# Reading mutations in a minibinder against a Halorientalis MarR-type protein

The target is the HTH marR-type domain-containing protein from Halorientalis.

Target sequence: MSDAITAFERRLLSELATEERPPAALAVALDTDLGTILETTAALQARGLLERQGFDTCRLTDRGREHLAERPA

Starting binder: DERRLLRRMRKNLRAFLELLDSPGAREQYRVVYEQFSYMVSASDFARRIFSSLRRALPPPAEDDEELEEDIEELKEVIREALEIVEELL

This is the structural model for those sequences.
Amino acid sequence: MSDAITAFERRLLSELATEERPPAALAVALDTDLGTILETTAALQARGLLERQGFDTCRLTDRGREHLAERPA
Amino acid sequence: DERRLLRRMRKNLRAFLELLDSPGAREQYRVVYEQFSYMVSASDFARRIFSSLRRALPPPAEDDEELEEDIEELKEVIREALEIVEELL
């Protein structure tokens, strides 16, 4: 399937598995810059894998949880 | 619910401070500034609880020497915002 997520995207979604997190907290957790997180979360939201409420928080959608359950290609 | 929003704000504010304390603070200053500015003004609730923040956020400095001062000033405003949020929780 050509819709595979990258390893970094998988790590990001995994951070949301137990609780929602704001983008800045994701940047801290993934040891990367906030700009990268904002771009990545926007792309994942466009694919329906997470929902981002502005800069307040991110949370997984049902589709995002399904992708996490899949083994990486 | 206002308490859930406050807890999310607290997480955000703490993360902003960590990013500004990191070695990459200079590269991240403008993005953190924009995100913080948005958070404190994005809703009627945010504008209400942060109305006591007296200083305007410093604009990004044009030269490297002033950028360190601007980073420290932004951190102080973020700490003040964090105190407000923690007082309400």

None of these binders has been made or assayed; structures and binding effects alike are predictions.

## 1. R8K+Q28Y

R8K+Q28Y is predicted to reduce binding relative to the starting design, our first baseline. Binder Arg8 in helix 1 becomes lysine, and Gln28 in helix 2 becomes a bulky tyrosine. Neither design can be placed reliably on the target, so contacts cannot explain the loss. Both changes are dropped.

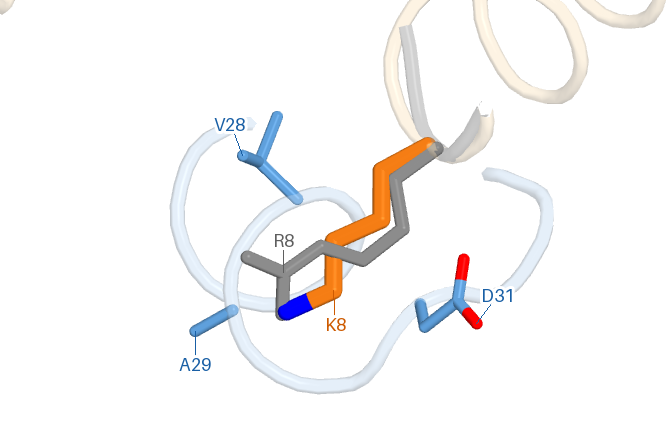
R8K near target Val28, Ala29 and Asp31, with the old binder laid onto the new pose (old side chain gray, new one orange, target residues blue). Here and below, any dashes link polar atoms that lie close in one sampled model; only those that persist from model to model count as bonds in the text.

## 2. R4A

R4A appears inconsequential for predicted binding. Helix 1 of the binder loses a long, positive side chain, and the binding mode remains uncertain. The baseline keeps Arg4.

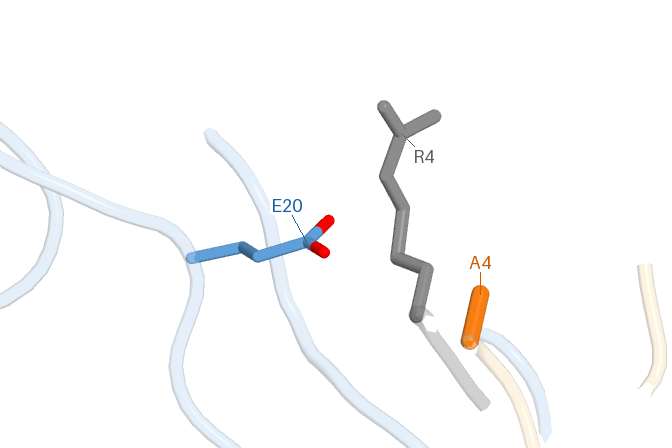
R4A with target Glu20.

## 3. N12I

For N12I, the computed verdict is an impaired binder. A polar amide in helix 1 gives way to a branched hydrophobe. The position may dislike that shape or the lost polarity, but there is no dependable geometry to check. Binder Asn12 stays.

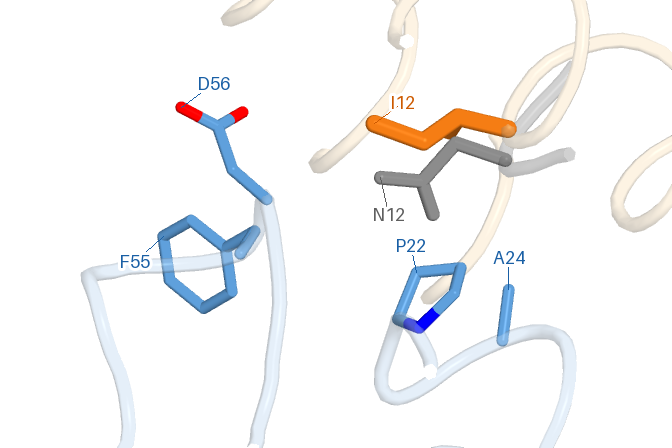
N12I with target Pro22, Ala24, Phe55 and Asp56.

## 4. R8K+F16K

The R8K+F16K mutant's predicted affinity sinks below the baseline. Replacing binder Phe16 with lysine puts a charge in place of a hydrophobic ring, which could cost packing. With two changes and an unresolved binding mode, that is only a guess. Neither is kept.

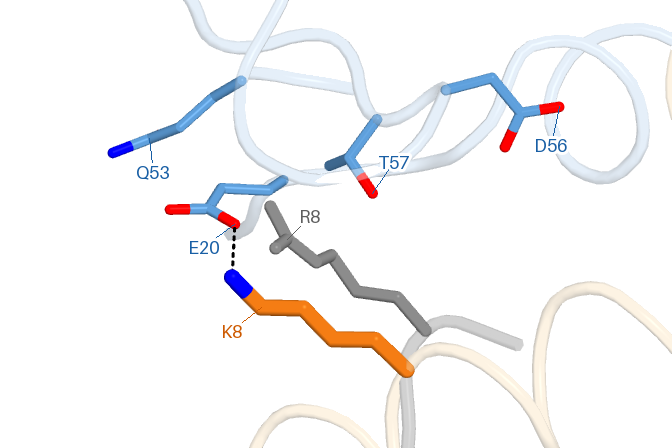
R8K with target Glu20, Gln53, Asp56 and Thr57.

## 5. L5F+E18L

Under L5F+E18L, modelled affinity goes down. Helix 1 gains an aromatic ring and trades an acid for leucine, yet the greasier binder still finds no well-defined seat on the target. The baseline is unchanged.

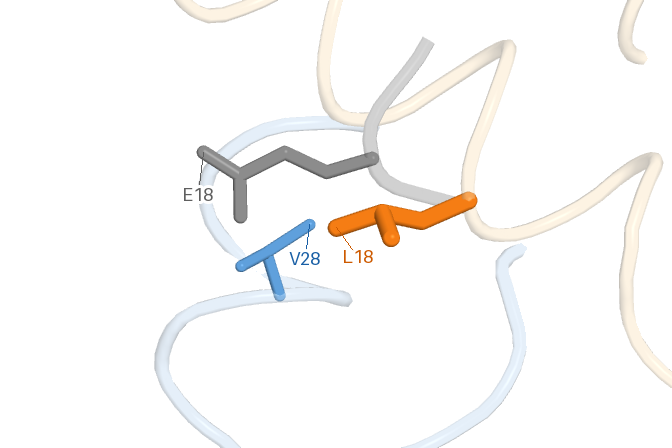
E18L with target Val28.

## 6. E18H+V32A

The expected effect of E18H+V32A is to reduce binding. The binder loses a negative charge in helix 1 and some hydrophobic bulk in helix 2. Its placement is too uncertain to say which matters, and both changes are discarded.

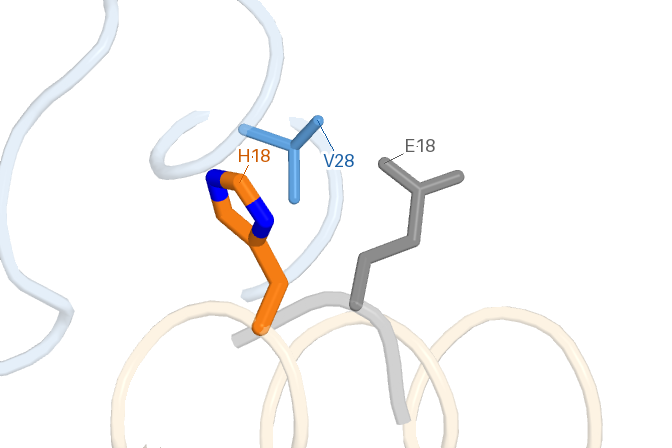
E18H with target Val28.

## 7. R8N+A15L+V31M

R8N+A15L+V31M appears detrimental to predicted binding. It removes a positive charge and enlarges two nonpolar side chains, again without yielding trustworthy contacts. The starting design remains the baseline.

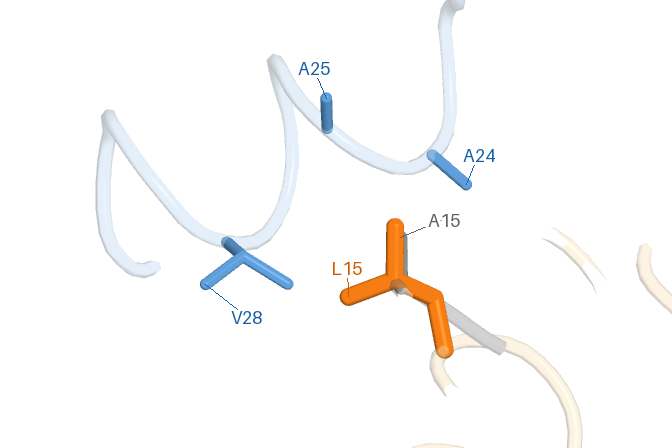
A15L with target Ala24, Ala25 and Val28.

## 8. E27R

For E27R, the computed verdict is a greatly improved binder. The complex now has a defined arrangement, in which Arg27 on binder helix 2 lies against target Asp33 and forms a salt bridge with it.

In this arrangement, the original glutamate would face another acid. Reversing the charge plausibly turns repulsion into attraction, and because the change comes alone, it earns the credit. E27R is carried forward.

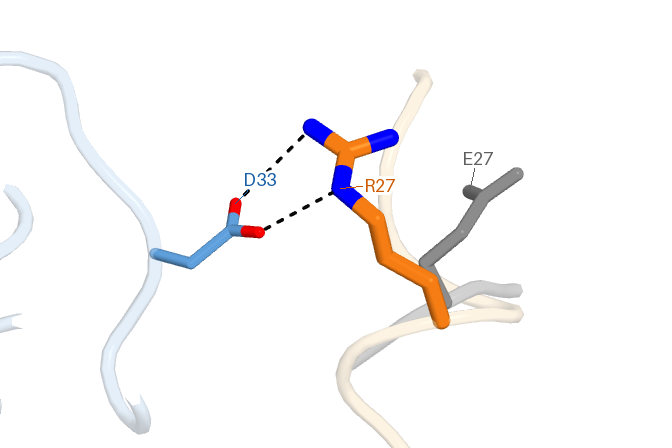
E27R with target Asp33.

## 9. R8Y+N12S

The R8Y+N12S mutant's predicted affinity rises above the baseline. Binder Arg8 forms a salt bridge with target Glu20 and touches target Thr57. Tyr8 keeps both partners, now hydrogen-bonding to Glu20 and resting against it. One helical turn along, binder Asn12 contacts target Pro22, whereas the smaller Ser12 hydrogen-bonds to target Asp56.

Each new hydroxyl thus finds an acidic residue, although their separate contributions are unknown. Both changes join the baseline.

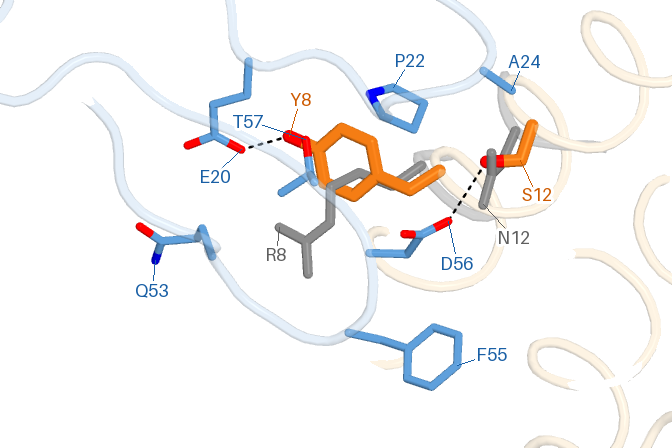
R8Y and N12S with target residues including Glu20, Pro22, Asp56 and Thr57.

## 10. E18L+R27K+V31I

Under E18L+R27K+V31I, modelled affinity goes down. Binder Leu18 touches target Val28 just as the glutamate does. Binder Ile31 keeps valine's contact with target Leu34 but loses the adjacent Gly35. Binder Lys27, although still positive, no longer holds target Asp33.

Charge alone may therefore be insufficient at position 27, where arginine offers longer reach and a broader hydrogen-bonding group. The other changes could share the blame, and none is kept.

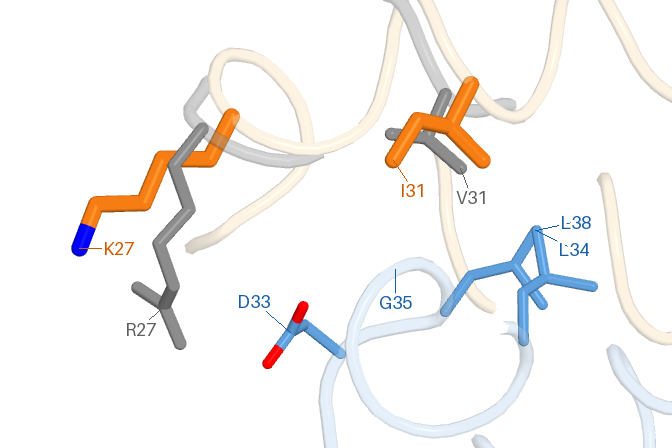
V31I and R27K with target Asp33, Leu34, Gly35 and Leu38.

## 11. Y8R+R27E

Y8R+R27E is predicted to reduce binding relative to the baseline. Both binder positions revert to their starting residues. Arg8 recovers its salt bridge to target Glu20 and still touches target Thr57, while Glu27 has no lasting partner. Losing the bridge to target Asp33 is the likely main cost, given mutant 8. Tyr8 and Arg27 stay.

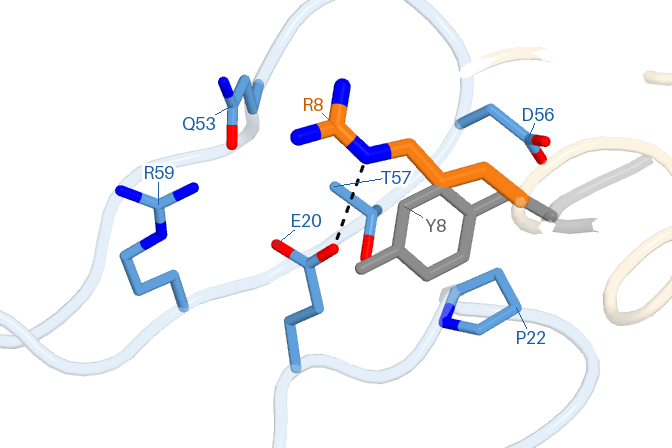
Y8R with target residues including Glu20, Asp56 and Thr57.

## 12. K11E+R27E+Q35E

K11E+R27E+Q35E appears detrimental to predicted binding. Binder position 11 switches its salt bridge from target Glu19 to Arg21, keeping target Pro22 and adding Ala25. Binder Glu35 retains glutamine's contacts with target Leu34 and Leu38 and gains a bridge to target Arg52.

Those pairings look reasonable, but binder Glu27 again lets go of target Asp33. New salt bridges elsewhere apparently cannot make up for that one. The whole set is dropped.

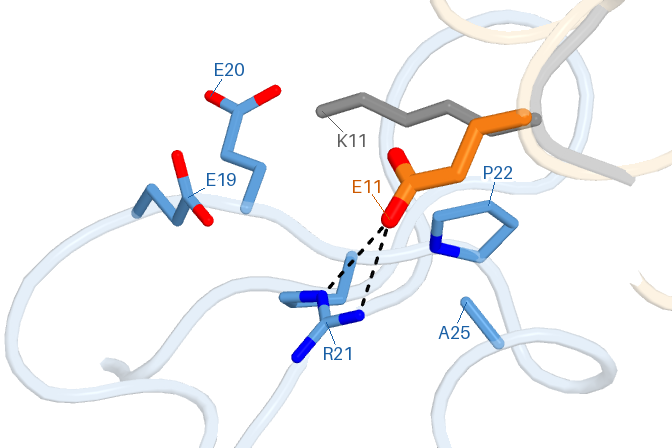
K11E with target Glu19, Glu20, Arg21, Pro22 and Ala25.

## 13. M9K+Q28N

For M9K+Q28N, the computed verdict is an improved binder. Binder Met9 has no persistent target contact, while Lys9 forms a salt bridge with target Asp56. Binder Gln28 already sits against target Asp33 and hydrogen-bonds to the backbone of target Leu34. Asn28, one methylene shorter, keeps both interactions and adds a hydrogen bond to Asp33.

Either new link to an aspartate could account for the gain. Both changes are carried forward.

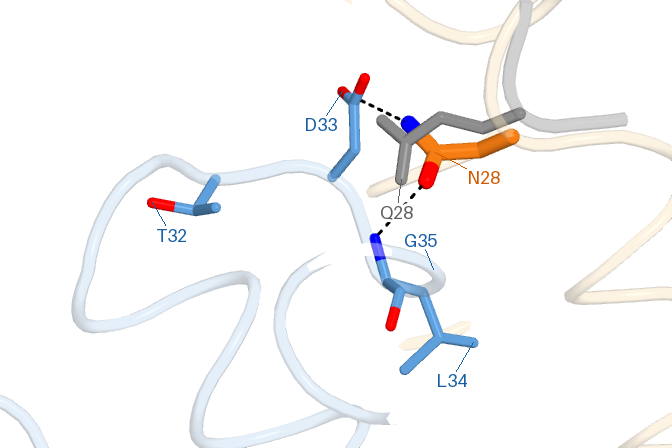
Q28N with target Thr32, Asp33, Leu34 and Gly35.

## 14. S12H

The S12H mutant's predicted affinity sinks far below the baseline. In the current baseline, binder Ser12 only grazes target Pro22, Ala24 and Asp56, whereas histidine sits against Pro22. Elsewhere, binder Leu19 gains target Ala24 and binder Gln35 gains target Phe55, but binder Asn28 loses its hydrogen bond to target Asp33.

My inference is that the ring crowds a tight spot and shifts the interface. A preference for a small residue also fits the loss with isoleucine in mutant 3. Ser12 stays.

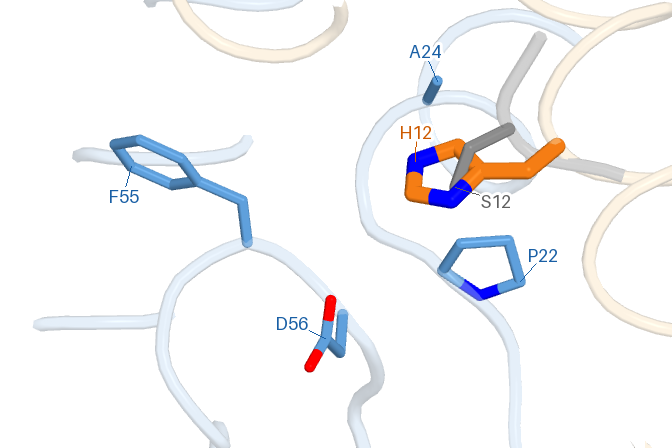
S12H with target Pro22, Ala24, Phe55 and Asp56.

## 15. D1S+K11E+Y38G

Under D1S+K11E+Y38G, modelled affinity goes up. Binder Lys11 pairs with target Glu19 but also lies close to the positive target Arg21. Glu11 makes that arginine its salt-bridge partner and keeps the contacts with target Pro22 and Ala25. Unlike in mutant 12, binder Arg27 is still present.

Removing the binder's Tyr38 ring leaves Gly38 hardly in contact with target Phe55, which now meets binder Gln35 and Ala42. Binder Tyr8 loses its hydrogen bond to target Glu20, and binder position 1 has no stable partner either way. Relief of repulsion and repacking around Phe55 are both plausible causes. All three changes enter the baseline.

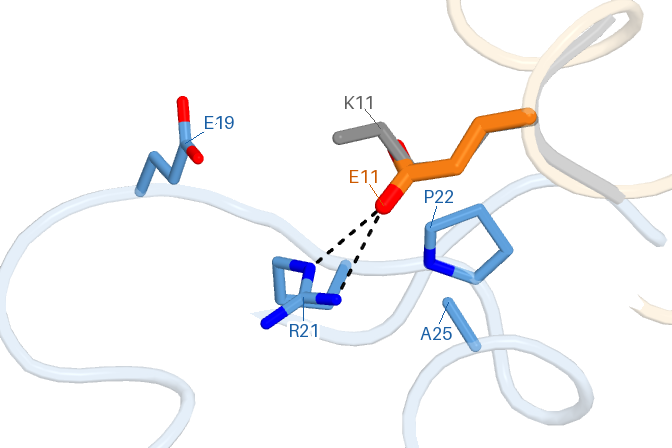
K11E with target Glu19, Arg21, Pro22 and Ala25.

## 16. V32T

V32T is expected to do essentially nothing to binding. Valine and the similarly shaped threonine both just brush target Leu34, so this position seems peripheral. An added contact between binder Leu19 and target Ala24 brings no evident benefit, and the baseline keeps Val32.

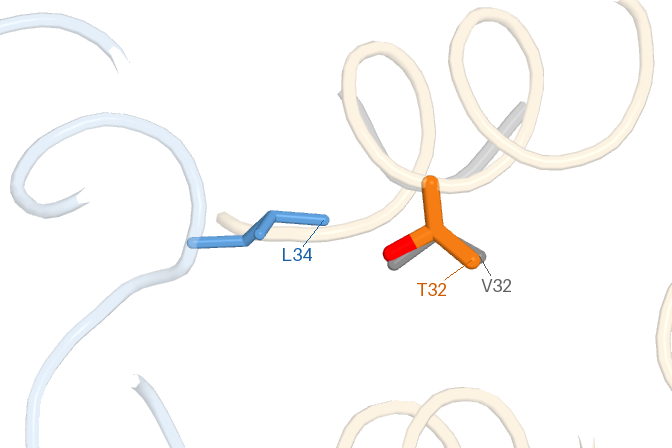
V32T with target Leu34.

## 17. L5I+K9L+E18D

L5I+K9L+E18D appears detrimental to predicted binding. Binder position 5 gives up a faint contact with target Asp56, and position 9 gives up its salt bridge there. Both new side chains settle against target Phe55, as does binder Ala46, while binder Ala15 picks up target Ala25.

However, the shorter binder Asp18 scarcely reaches target Val28, and binder Gln35 loses target Leu34 and Phe55. Extra packing at Phe55 seems not to repay these scattered losses, so the baseline stands.

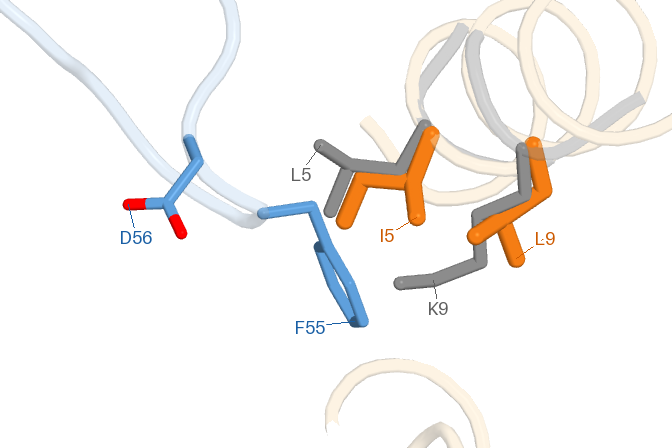
K9L and L5I with target Phe55 and Asp56.

## 18. Y8T+L19V+G38Y

For Y8T+L19V+G38Y, the computed verdict is a severely impaired binder. Binder Leu19 spans target Ala27, Val28 and Leu34, whereas valine only skims Val28. Binder Thr8 meets target Pro22 and Asp56 in place of Glu20 and Thr57. The restored binder Tyr38 contacts target Phe55, binder Gln35 loses target Leu34, and binder Arg27 adds packing against target Asp33.

Pulling back from the hydrophobic patch at Leu19 is an attractive explanation, but none of the three changes is isolated. All are discarded.

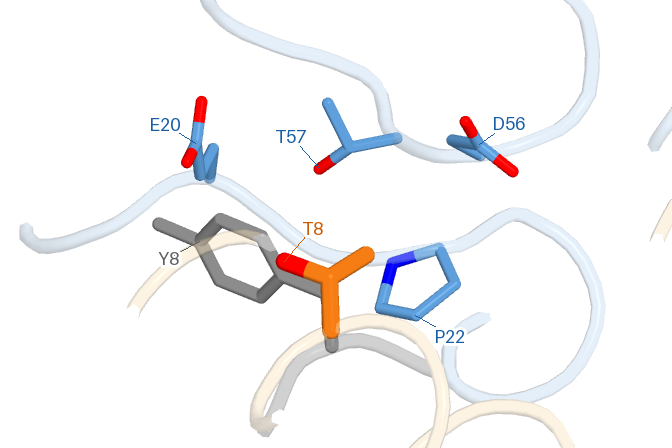
Y8T with target Glu20, Pro22, Asp56 and Thr57.

## 19. K9L+V32I

The K9L+V32I mutant's predicted affinity stays about level with the baseline. Binder Leu9 trades the salt bridge with target Asp56 for contact with target Phe55, and binder Ile32 remains marginal at target Leu34.

Binder Leu5 also gains Phe55, while binder Tyr8 hydrogen-bonds to target Glu20 and touches target Gln53. In exchange, binder Leu19 and Gln35 lose Leu34, and binder Asn28 loses its hydrogen bond to target Asp33. These shifts seem to cancel, suggesting that K9L alone does not explain mutant 17. Neither change is adopted.

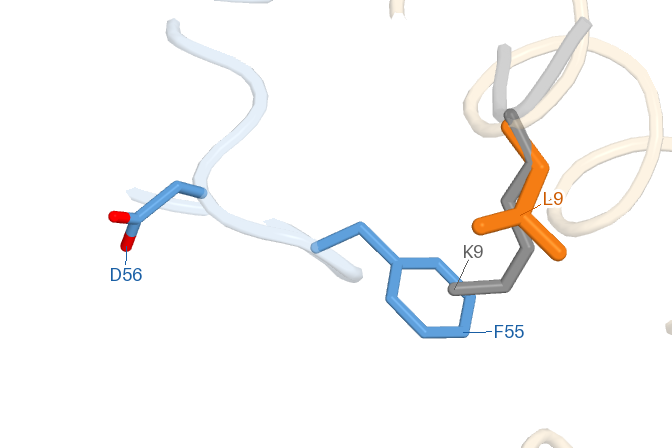
K9L with target Phe55 and Asp56.

## The resulting design and what the target wants

The best design overall is mutant 15, which carries D1S+R8Y+M9K+K11E+N12S+E27R+Q28N+Y38G. It is predicted to bind far better than the start, with a confidently modelled interface.

Final sequence: SERRLLRYKRESLRAFLELLDSPGARRNYRVVYEQFSGMVSASDFARRIFSSLRRALPPPAEDDEELEEDIEELKEVIREALEIVEELL

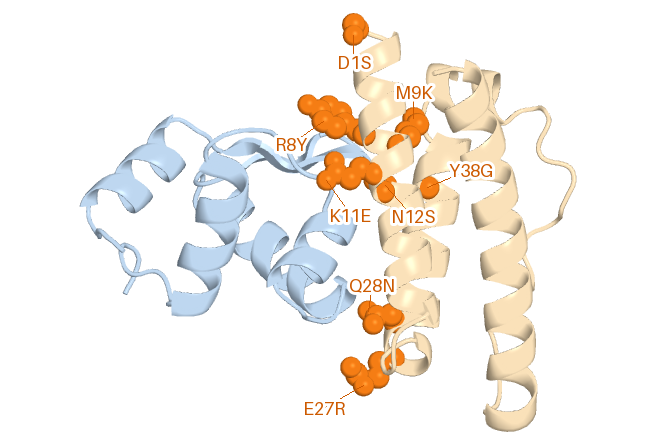
The final complex, with the target pale blue, the binder pale orange and the side chains that differ from the start as orange spheres.

Most clearly, the predictions favor arginine at binder position 27, paired with target Asp33. Next to it, they favor a short amide, Asn28, which hydrogen-bonds to the same aspartate and to the backbone of target Leu34.

Along helix 1, they favor matching each local target charge: binder Glu11 opposite Arg21, Lys9 opposite Asp56, and the polar aromatic Tyr8 against Glu20 and Thr57. These changes each arrive with others, so their individual worth is less certain, and position 9 seems to tolerate leucine. Position 12 does best as a small serine.

The nonpolar contacts appear to need side chains with enough reach. Binder Leu19 covers target Ala27, Val28 and Leu34, binder Glu18 reaches Val28, and binder Gln35 spans target Leu34, Leu38 and Phe55. Around them, binder Ala15 and Phe16 meet target Ala24, binder Val31 meets target Leu34 and Gly35, and binder Ala42 meets Phe55, perhaps helped by the room Gly38 leaves.

The predictions argue against an acid at binder position 27 and bulk at position 12. More tentatively, they disfavor lysine at 27 and shorter side chains at 8, 18 and 19. Several losing mutants gain new contacts, so what the predictions favor is adding interactions while preserving the hold on target Asp33 and the hydrophobic patch beside it.